# A nanobody against an autophagy-related protein

How do you bind a surface that is oily and highly charged at the same time? Our target, a eukaryotic autophagy-related protein, poses that problem. Its site has hydrophobic side chains along a stretch of beta strand, flanked by helices rich in lysine and arginine. Covering the oily part is generally rewarding, but pulling the neighboring charges out of water costs energy unless the binder offers something in return.

Here is the target: MAKSYFKQEHEFEKRRAEAARIRDKYPERIPVIVEKAERSDIPNIDKKKYLVPADLTVGQFVYVIRKRIKLSAEKAIFIFVDNVLPPTGAIMSAIYDEKKDADGFLYVTYSGENTFGYQISPQL

And here is the starting nanobody: QLQLVESGGGLVQAGGSLRLSCTASGSADAMGWFRQGPGKEREFVAYIYVDVGKTYYADSVKGRFTISRDNAKNTLYLQMNSLKSEDTAVYYCAAISDENLDKEVWGKGTRVTVSS

Modelled complex:
């Protein structure tokens, strides 16, 4: 269970007010929070808030995150929304409409591991 | 605080070209150009999302104007070709700071005059 640092550091009403102002001012863009999965050893990201064009695909956004963390080409990266791996061809605004938080932000977690196959197994 | 400085405006004959520049003092999520013609409201010209690299243009300038960015110089450009008298305006550089996505920062503007 991963908790959002952004949600821990900012009150709900302040997050909601910020997202609402962004959506009013930039209706063709979506506000996204990007955070590293707690258990992953993938590099940290230095920019957490993104104003994402509505027509961007998931695959294009993964490329943006990959470049920002300077991940080597041979290393894998996965993004999760609501603990689910979205299809790379999906449109970010469609995901936003379906999966945005109650505060109006879309929360995206990135990891070097696929959570479906990743578990800390009890050692034998 | 993010600051923007435009340059490159001037007087040019219709059909001519100009290149506007905007140097930013810090990081931006997106940068663009707006313009305000005589007696008109400020209108969108072109925009670029810095990390994504996607560009957008107003219909009135598509095919004639090109927005680009030099990441090393932190400088935004607007190449304006096939200029028309209707392009006469004060051109403003604008940016959305990485730190505050709901606030635009504006330059002072650079004047472009297109004569017949």
């Amino acid at each position: 269970m991963a908790k959002s640092y952004f949600k821990q550091e900012h009150e709900f009403e302040k997050r909601r007010a910020e997202a609402a102002r962004i959506r009013d001012k930039y209706p063709e863009r979506i506000p996204v929070i990007v955070e590293k999965a707690e258990r992953s050893d993938i590099p940290n990201i230095d920019k957490k808030k993104y104003l994402v064009p509505a027509d961007l695909t998931v695959g294009q956004f993964v490329y943006v995150i990959r470049k920002r963390i300077k991940l080597s080409a041979e290393k894998a990266i996965f993004i999760f929304v609501d603990n689910v791996l979205p299809p790379t061809g999906a449109i970010m605004s469609a995901i936003y409409d379906e999966k945005k938080d109650a505060d109006g932000f879309l929360y995206v977690t990135y990891s070097g591991e696929n959570t479906f196959g990743y578990q800390i197994s009890p050692q034998l | 605080q993010l600051q923007l400085v435009e340059s490159g405006g001037g007087l040019v004959q219709a059909g001519g070209s100009l290149r506007l520049s905007c140097t930013a003092s810090g990081s931006a999520d997106a940068m663009g150009w707006f313009r305000q013609g005589p007696g008109k409201e400020r209108e969108f010209v072109a925009y670029i999302y810095v990390d994504v690299g996607k560009t957008y243009y107003a219909d009135s300038v598509k095919g004639r104007f090109t927005i680009s960015r030099d990441n090393a110089k932190n400088t935004l450009y607007l190449q304006m070709n096939s200029l028309k008298s209707e392009d006469t305006a004060v051109y403003y550089c604008a940016a959305i700071s990485d730190e505050n996505l709901d606030k635009e920062v504006w330059g002072k503007g650079t004047r472009v005059t297109v004569s017949s």

Every structure and every verdict on binding that follows comes from computation, with no experiment behind it. Residues are numbered sequentially along each chain, without an antibody numbering scheme.

In the starting model, the binder's Ile96 and Leu101 lie against the target's Leu51, while the binder's Tyr49 and Tyr56 meet the target's Pro53. Around them, binder aspartates pair with Arg21, Lys47 and Arg68 of the target. In each round, a script makes a mutation in the current lead, the best design so far, and the variant takes over only if it ranks better.

## The edge near the target's Pro53 and Arg29

We begin with Y56I. The binder's Tyr56 rests on the target's Pro53 and hydrogen bonds to its Asp55. The variant ranks about the same, so we keep the starting design. Isoleucine finds no lasting partner, but the binder's Asp29 and Glu99 pick up hydrogen bonds to the target's Leu51 and Lys49, respectively. Those gains may offset the loss.

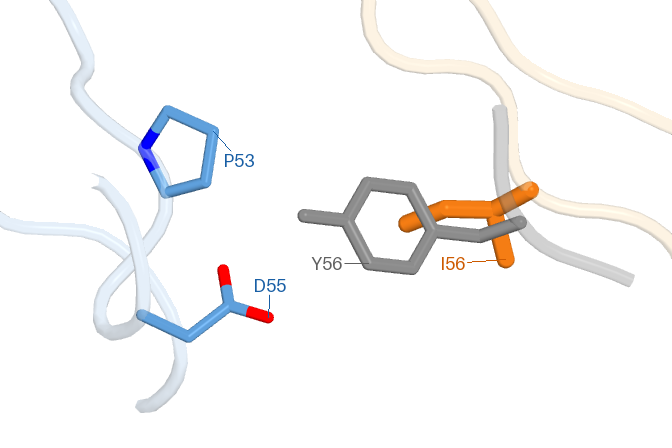
Y56I beside the target's Pro53 and Asp55, with the old side chain in gray, the new one in orange and target residues in blue. Here and below, any dashes link polar atoms that lie close in one sampled model; the text goes by what most predictions agree on, which may be fewer bonds.

Next comes Y47E, which replaces a binder tyrosine lying against the target's Arg29. Predicted affinity holds roughly steady, and the mutation is set aside. Glutamate forms a salt bridge with the same arginine. An arginine can partner either an aromatic ring or a carboxylate, and here the two seem about equally useful.

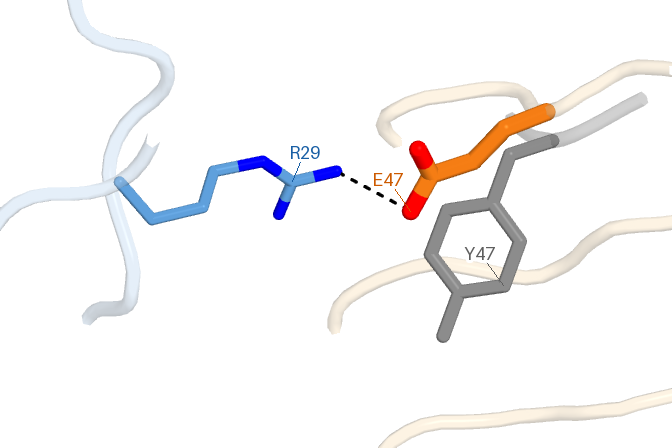
Y47E next to the target's Arg29.

With A30S, we add a hydroxyl to a binder alanine that only grazes the target's Arg29. This ranks far better and becomes the current lead. Serine still only grazes the arginine, but its binder neighbor Asp29 gains a hydrogen bond to the backbone of the target's Leu51. Perhaps serine steadies the loop. That bond also appeared with Y56I without a net benefit, though, so the contacts do not fully explain so large a gain.

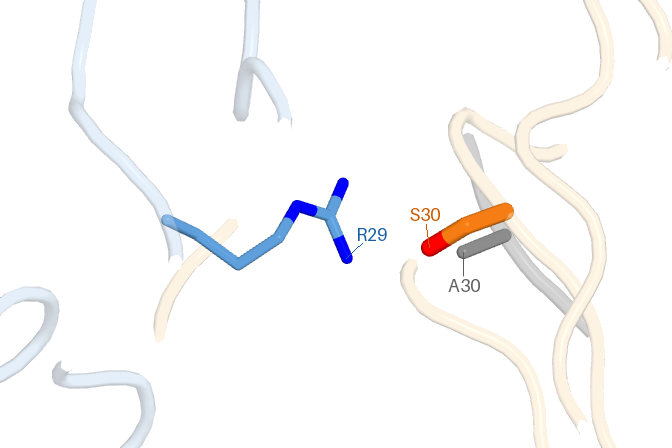
A30S with the target's Arg29.

## Between the target's Arg68 and Arg29

The binder's Asp98 lies against the target's Lys47 and forms salt bridges with both that lysine and Arg68. D98E lengthens it by one carbon. Predicted affinity falls, and aspartate stays. Glutamate keeps the same partners, yet the binder's Asp29 loses its bond to the target backbone. Fitting a longer acid between the same charges may disturb the neighboring loop.

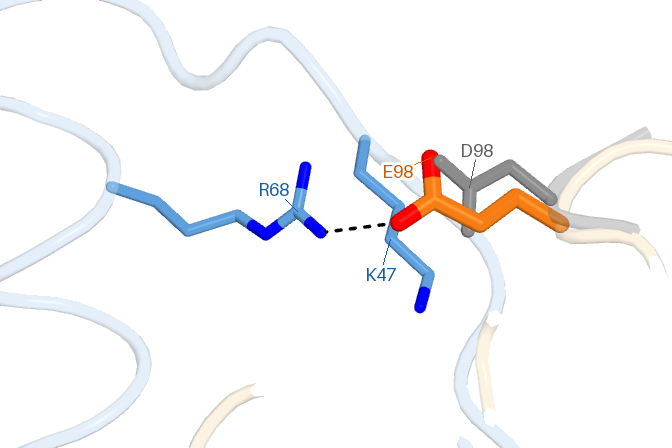
D98E with Lys47 and Arg68 of the target.

What about D51L? The binder's Asp51 touches the target's Val64, makes a backbone hydrogen bond with its Lys67 and pairs with its Arg68. The ranking is essentially unchanged, and so is our lead. Leucine keeps only the Val64 contact. Meanwhile, the binder's Asp29 gives up its backbone bond and pairs with the target's Arg68, and the binder's Tyr49 reaches the target's Leu56. This rearrangement plausibly compensates for the missing acid.

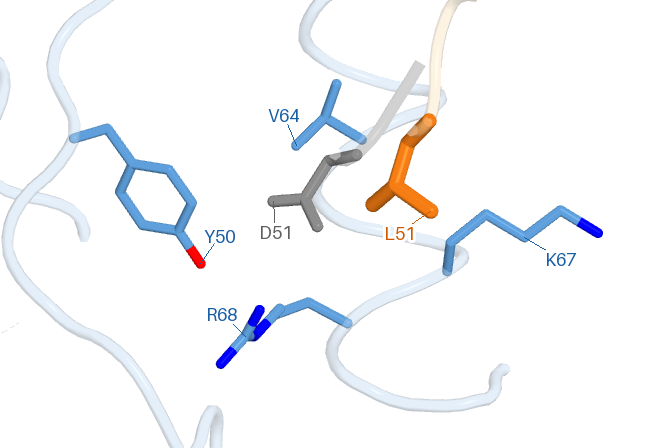
D51L among the target's Tyr50, Val64, Lys67 and Arg68.

In Y49E, the binder ring that covers the target's Pro53 becomes a carboxylate. The change is computed to be strongly unfavorable. Glutamate hardly reaches the target's Pro53 or Arg29, and the whole nanobody shifts, separating its Tyr47 from the target's Arg29 and its Asp51 from the target's Val64 and Lys67. The ring probably provides a nonpolar seat that helps position these other contacts.

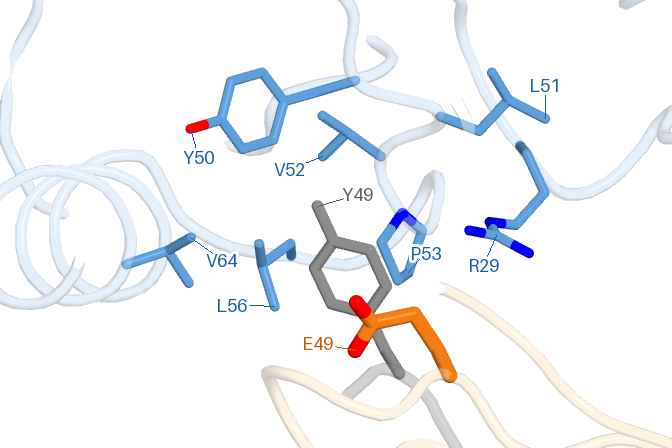
Y49E facing target residues including Arg29, Pro53 and Leu56.

We return to the binder's Tyr47 for Y47H. In the current lead, this tyrosine both lies against the target's Arg29 and hydrogen bonds to it. The variant ranks worse. Histidine scarcely meets the arginine, and losses spread as far as the contact between the binder's Leu101 and the target's Ile22. A likely reading is that histidine offers neither tyrosine's reach nor glutamate's negative charge.

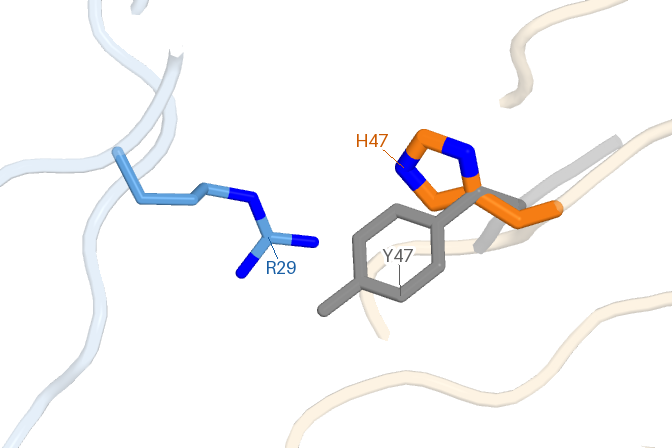
Y47H alongside the target's Arg29.

## The flanks at the target's Tyr26 and Asp55

Now consider K103V. The binder's Lys103 only brushes the target's Lys25 and Tyr26. Predicted affinity falls sharply. The variant cannot be placed reliably on the target, so we have no new contacts to interpret, and the faint old ones do not explain the result. Lysine might support the shape of the loop that carries the binder's Leu101 and Asp102.

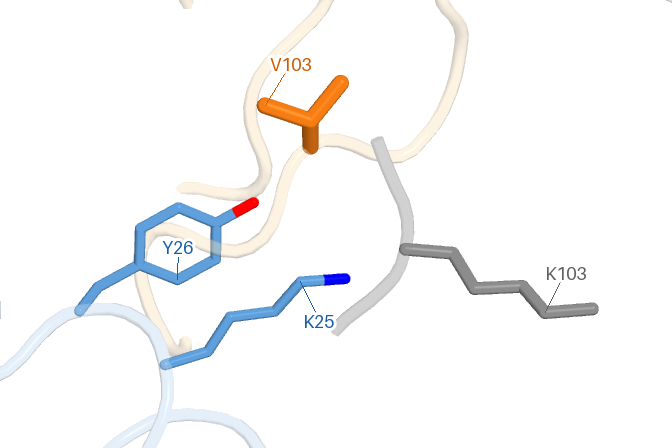
K103V laid onto the earlier design's pose, near the target's Lys25 and Tyr26.

I96V trims a carbon from the binder's Ile96, which sits against the target's Tyr26 and Leu51. Predicted affinity rises, and Val96 joins Ser30 in the current lead. Valine touches the same residues, so the contacts give no clear cause. The smaller side chain may simply fit the space with less strain.

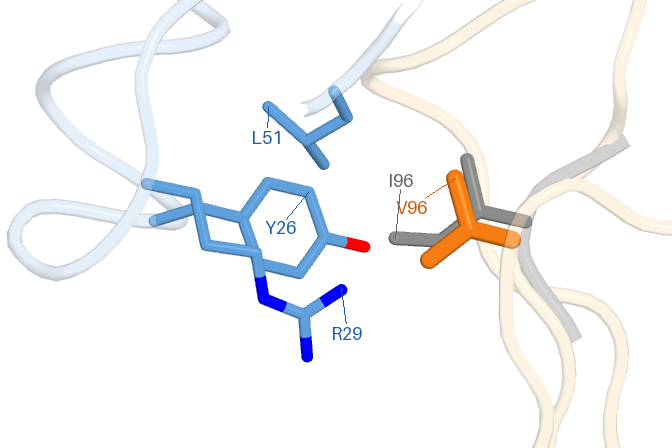
I96V among the target's Tyr26, Arg29 and Leu51.

On the other flank, the binder's Lys54 forms a salt bridge with the target's Asp55, and K54W puts a large ring in its place. This ranks far worse. Tryptophan settles against the target's Leu56, Gln60 and Tyr63, and the nanobody moves. Its Asp98 finds new partners, but its Tyr49 leaves the target's Pro53 and its Asp51 leaves the target's Val64. The new packing apparently cannot pay for the lost salt bridge and the displaced interface.

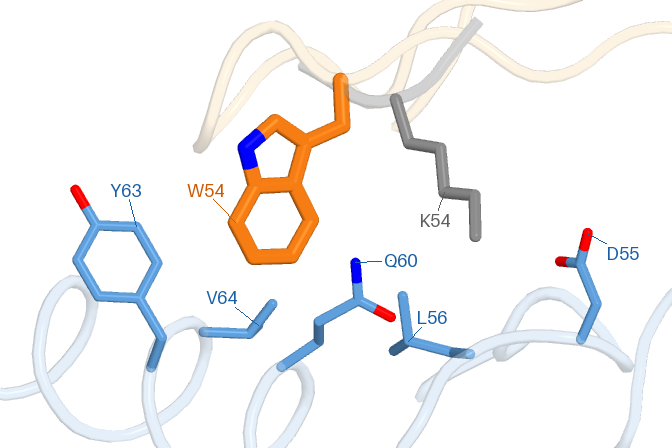
K54W with the target's Asp55, Leu56, Gln60, Tyr63 and Val64.

K103V comes up again, now in the lead carrying Val96, where the binder's Lys103 makes only glancing contact with the target's Lys25. Once more it is computed to be strongly unfavorable, and no dependable binding arrangement emerges. The repeat suggests that a residue can matter a great deal while hardly touching the target.

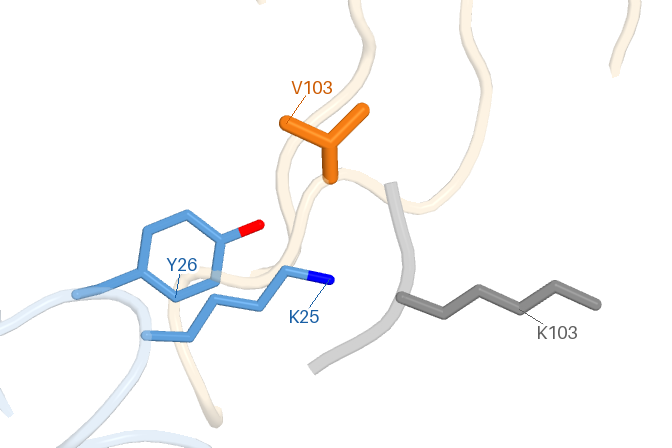
K103V overlaid on the earlier design's pose, with the target's Lys25 and Tyr26.

## The target's central strand and its neighbors

The next round tries D51I. The binder's Asp51 still engages the target's Val64, Lys67 and Arg68. The variant ranks worse. Isoleucine lies along the target's Tyr63, Val64 and Lys67 without the polar bonds. As with leucine, the binder's Asp29 turns to the target's Arg68 and loses its backbone bond. Since leucine was tolerated, charge alone is an unlikely explanation; isoleucine's branching close to the backbone, or the changed lead, may matter.

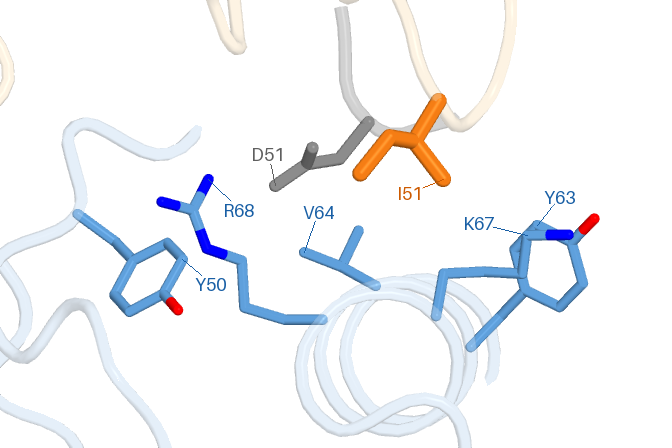
D51I beside the target's Tyr50, Tyr63, Val64, Lys67 and Arg68.

That brings us to the binder's Asp29 itself, with D29L. The aspartate pairs with the target's Lys47, touches its Leu51 and hydrogen bonds to that leucine's backbone. Predicted affinity falls steeply. The new side chain contacts the target's Tyr50 instead, while the binder's Val96 leaves the target's Leu51 and its Asp98 loses the salt bridge to Lys47. A hydrocarbon side chain cannot hydrogen bond to a strand edge, which probably contributes.

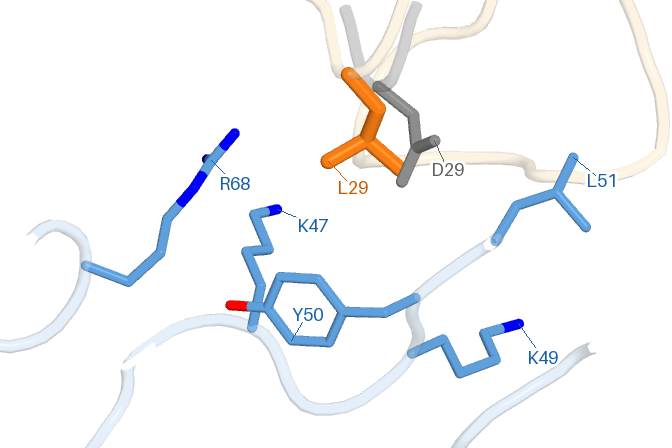
D29L with the target's Lys47, Lys49, Tyr50, Leu51 and Arg68.

D29P replaces the same aspartate, with its links to the target's Lys47 and Leu51, by proline. This too ranks far worse. Proline makes only marginal contact with the target's Arg68, and new polar bonds from the binder's Asp51 and Lys54 do not rescue it. The lost aspartate contacts are a likely cause, possibly compounded by proline's constraint on the loop.

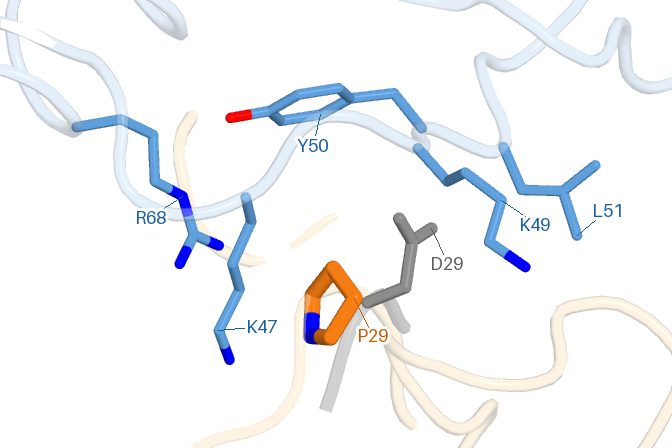
D29P near target residues including Lys47, Leu51 and Arg68.

And D29W, with tryptophan replacing that partner of the target's Lys47 and Leu51? It ranks worse, though less severely than leucine or proline. Tryptophan spreads across the target's Tyr50, Leu51, Val52 and Val64 and retains a hydrogen bond to the Leu51 backbone, which may soften the penalty. Its bulk seems costly, however: the binder's Val96 loses its packing, and Ser30 loses a hydrogen bond that it now makes to the target's Arg29 in the lead.

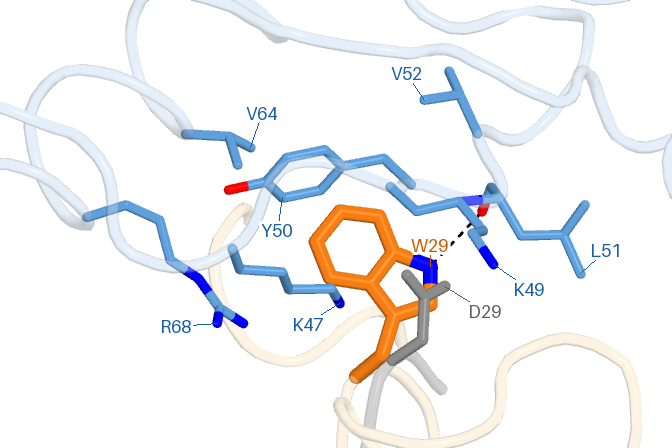
D29W among target residues including Tyr50, Leu51, Val52 and Val64.

Just beyond the strand, the binder's Tyr56 rests on the target's Pro53 and Asp55 and hydrogen bonds to the latter. The mutation Y56R is computed to be unfavorable. Arginine forms a salt bridge with Asp55 but gives up the packing, and the binder's Val96 slips off the target's Leu51. Isoleucine lost the local contacts without penalty in the starting design, so the added charge or the more distant disturbance may be responsible.

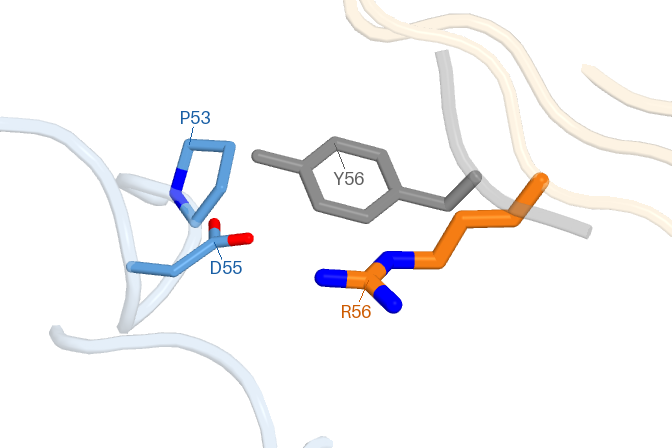
Y56R with the target's Pro53 and Asp55.

D98F exchanges an acid for an aromatic ring. In this lead, the binder's Asp98 lies against the target's Lys47 and forms a salt bridge with it. Predicted affinity rises, and we carry Phe98 forward. The ring nestles against the target's Lys47, Tyr50 and Arg68. The binder's Glu99 now pairs with that lysine as Asp29 lets go, and the binder's Val52 reaches the target's Gln60. Unlike glutamate earlier, phenylalanine adds broad packing, which probably pays because a neighbor takes care of the charge.

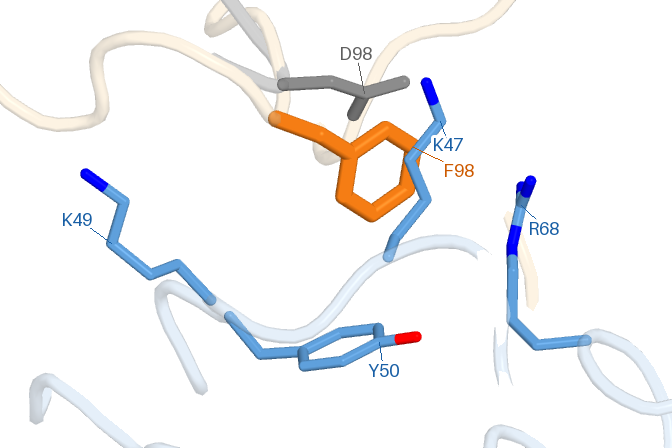
D98F among the target's Lys47, Lys49, Tyr50 and Arg68.

Against this new lead, we revisit D51I. The binder's Asp51 now touches the target's Val64 and Lys67, makes a backbone hydrogen bond with Lys67, and forms salt bridges with both Lys67 and Arg68. The variant ranks far worse. Isoleucine again lies along the target's Tyr63, Val64 and Lys67, while the binder's Asp29 and Tyr47 lose their hydrogen bonds to the target. The aspartate appears to be doing more in this setting, so replacing it may cost more.

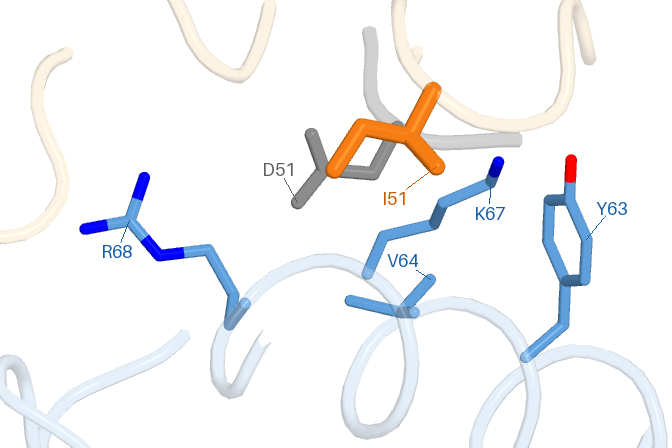
D51I with the target's Tyr63, Val64, Lys67 and Arg68.

Y49I puts a branched hydrocarbon where the binder's Tyr49 covers the target's Pro53 and Leu56. Predicted affinity falls a long way, and the model gives no trustworthy placement for the variant. Taken with Y49E, this suggests that the position depends on tyrosine's size and shape, and that hydrophobicity alone is not enough.

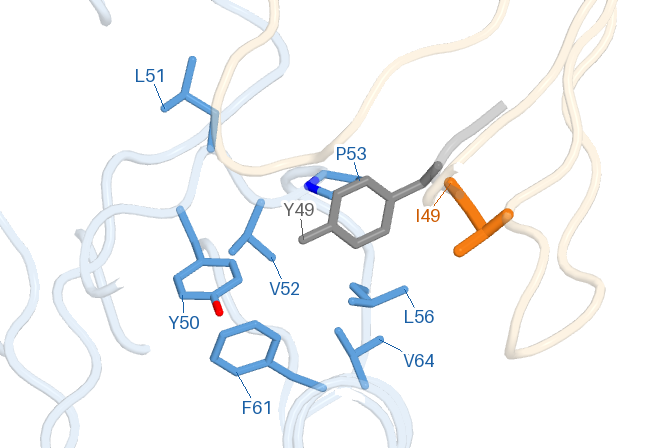
Y49I with target residues including Pro53, Leu56, Phe61 and Val64.

## The interface as a whole

The best design of the series carries A30S, I96V and D98F. It ranks far better than the start, and its interface is predicted with confidence.

Its sequence is: QLQLVESGGGLVQAGGSLRLSCTASGSADSMGWFRQGPGKEREFVAYIYVDVGKTYYADSVKGRFTISRDNAKNTLYLQMNSLKSEDTAVYYCAAVSFENLDKEVWGKGTRVTVSS

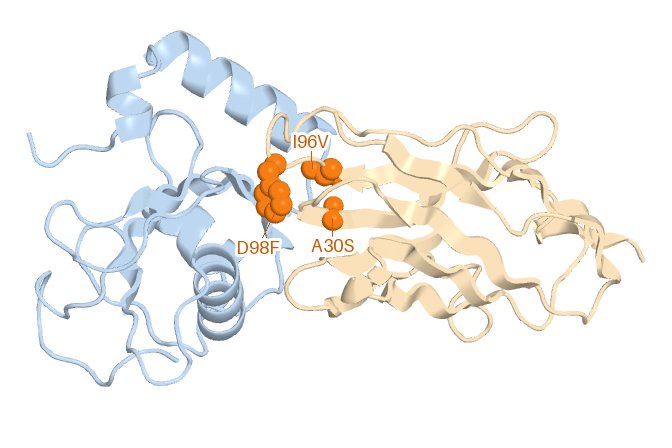
The final complex, with the target in pale blue, the binder in pale orange and side chains that differ from the start as orange spheres.

So what does this target want? At the center, the predictions favor well-fitted nonpolar side chains: the binder's Tyr49 over the target's Pro53 and Leu56, its compact Val96 against Tyr26 and Leu51, and its Phe98 among Lys47, Tyr50 and Arg68. They also favor aspartate at binder position 29, hydrogen bonded to the target's strand, with serine beside it at 30.

Around that center, they favor partners for the target's charges. The binder's Asp51 serves Lys67 and Arg68, its Lys54 and Tyr56 serve Asp55, and its Tyr47 serves Arg29, where glutamate did about as well in the starting design. The binder's Glu99, Leu101, Asp102 and Glu104 also contribute modelled contacts, although no round tests them.

The predictions argue against replacing the binder's Tyr49 or Asp29, and against histidine at 47, isoleucine at 51, tryptophan at 54, arginine at 56, glutamate at 98 and valine at 103. Overall, they favor extra hydrophobic surface where it fits without dislodging the central contacts, and where the target's nearby charges still have partners.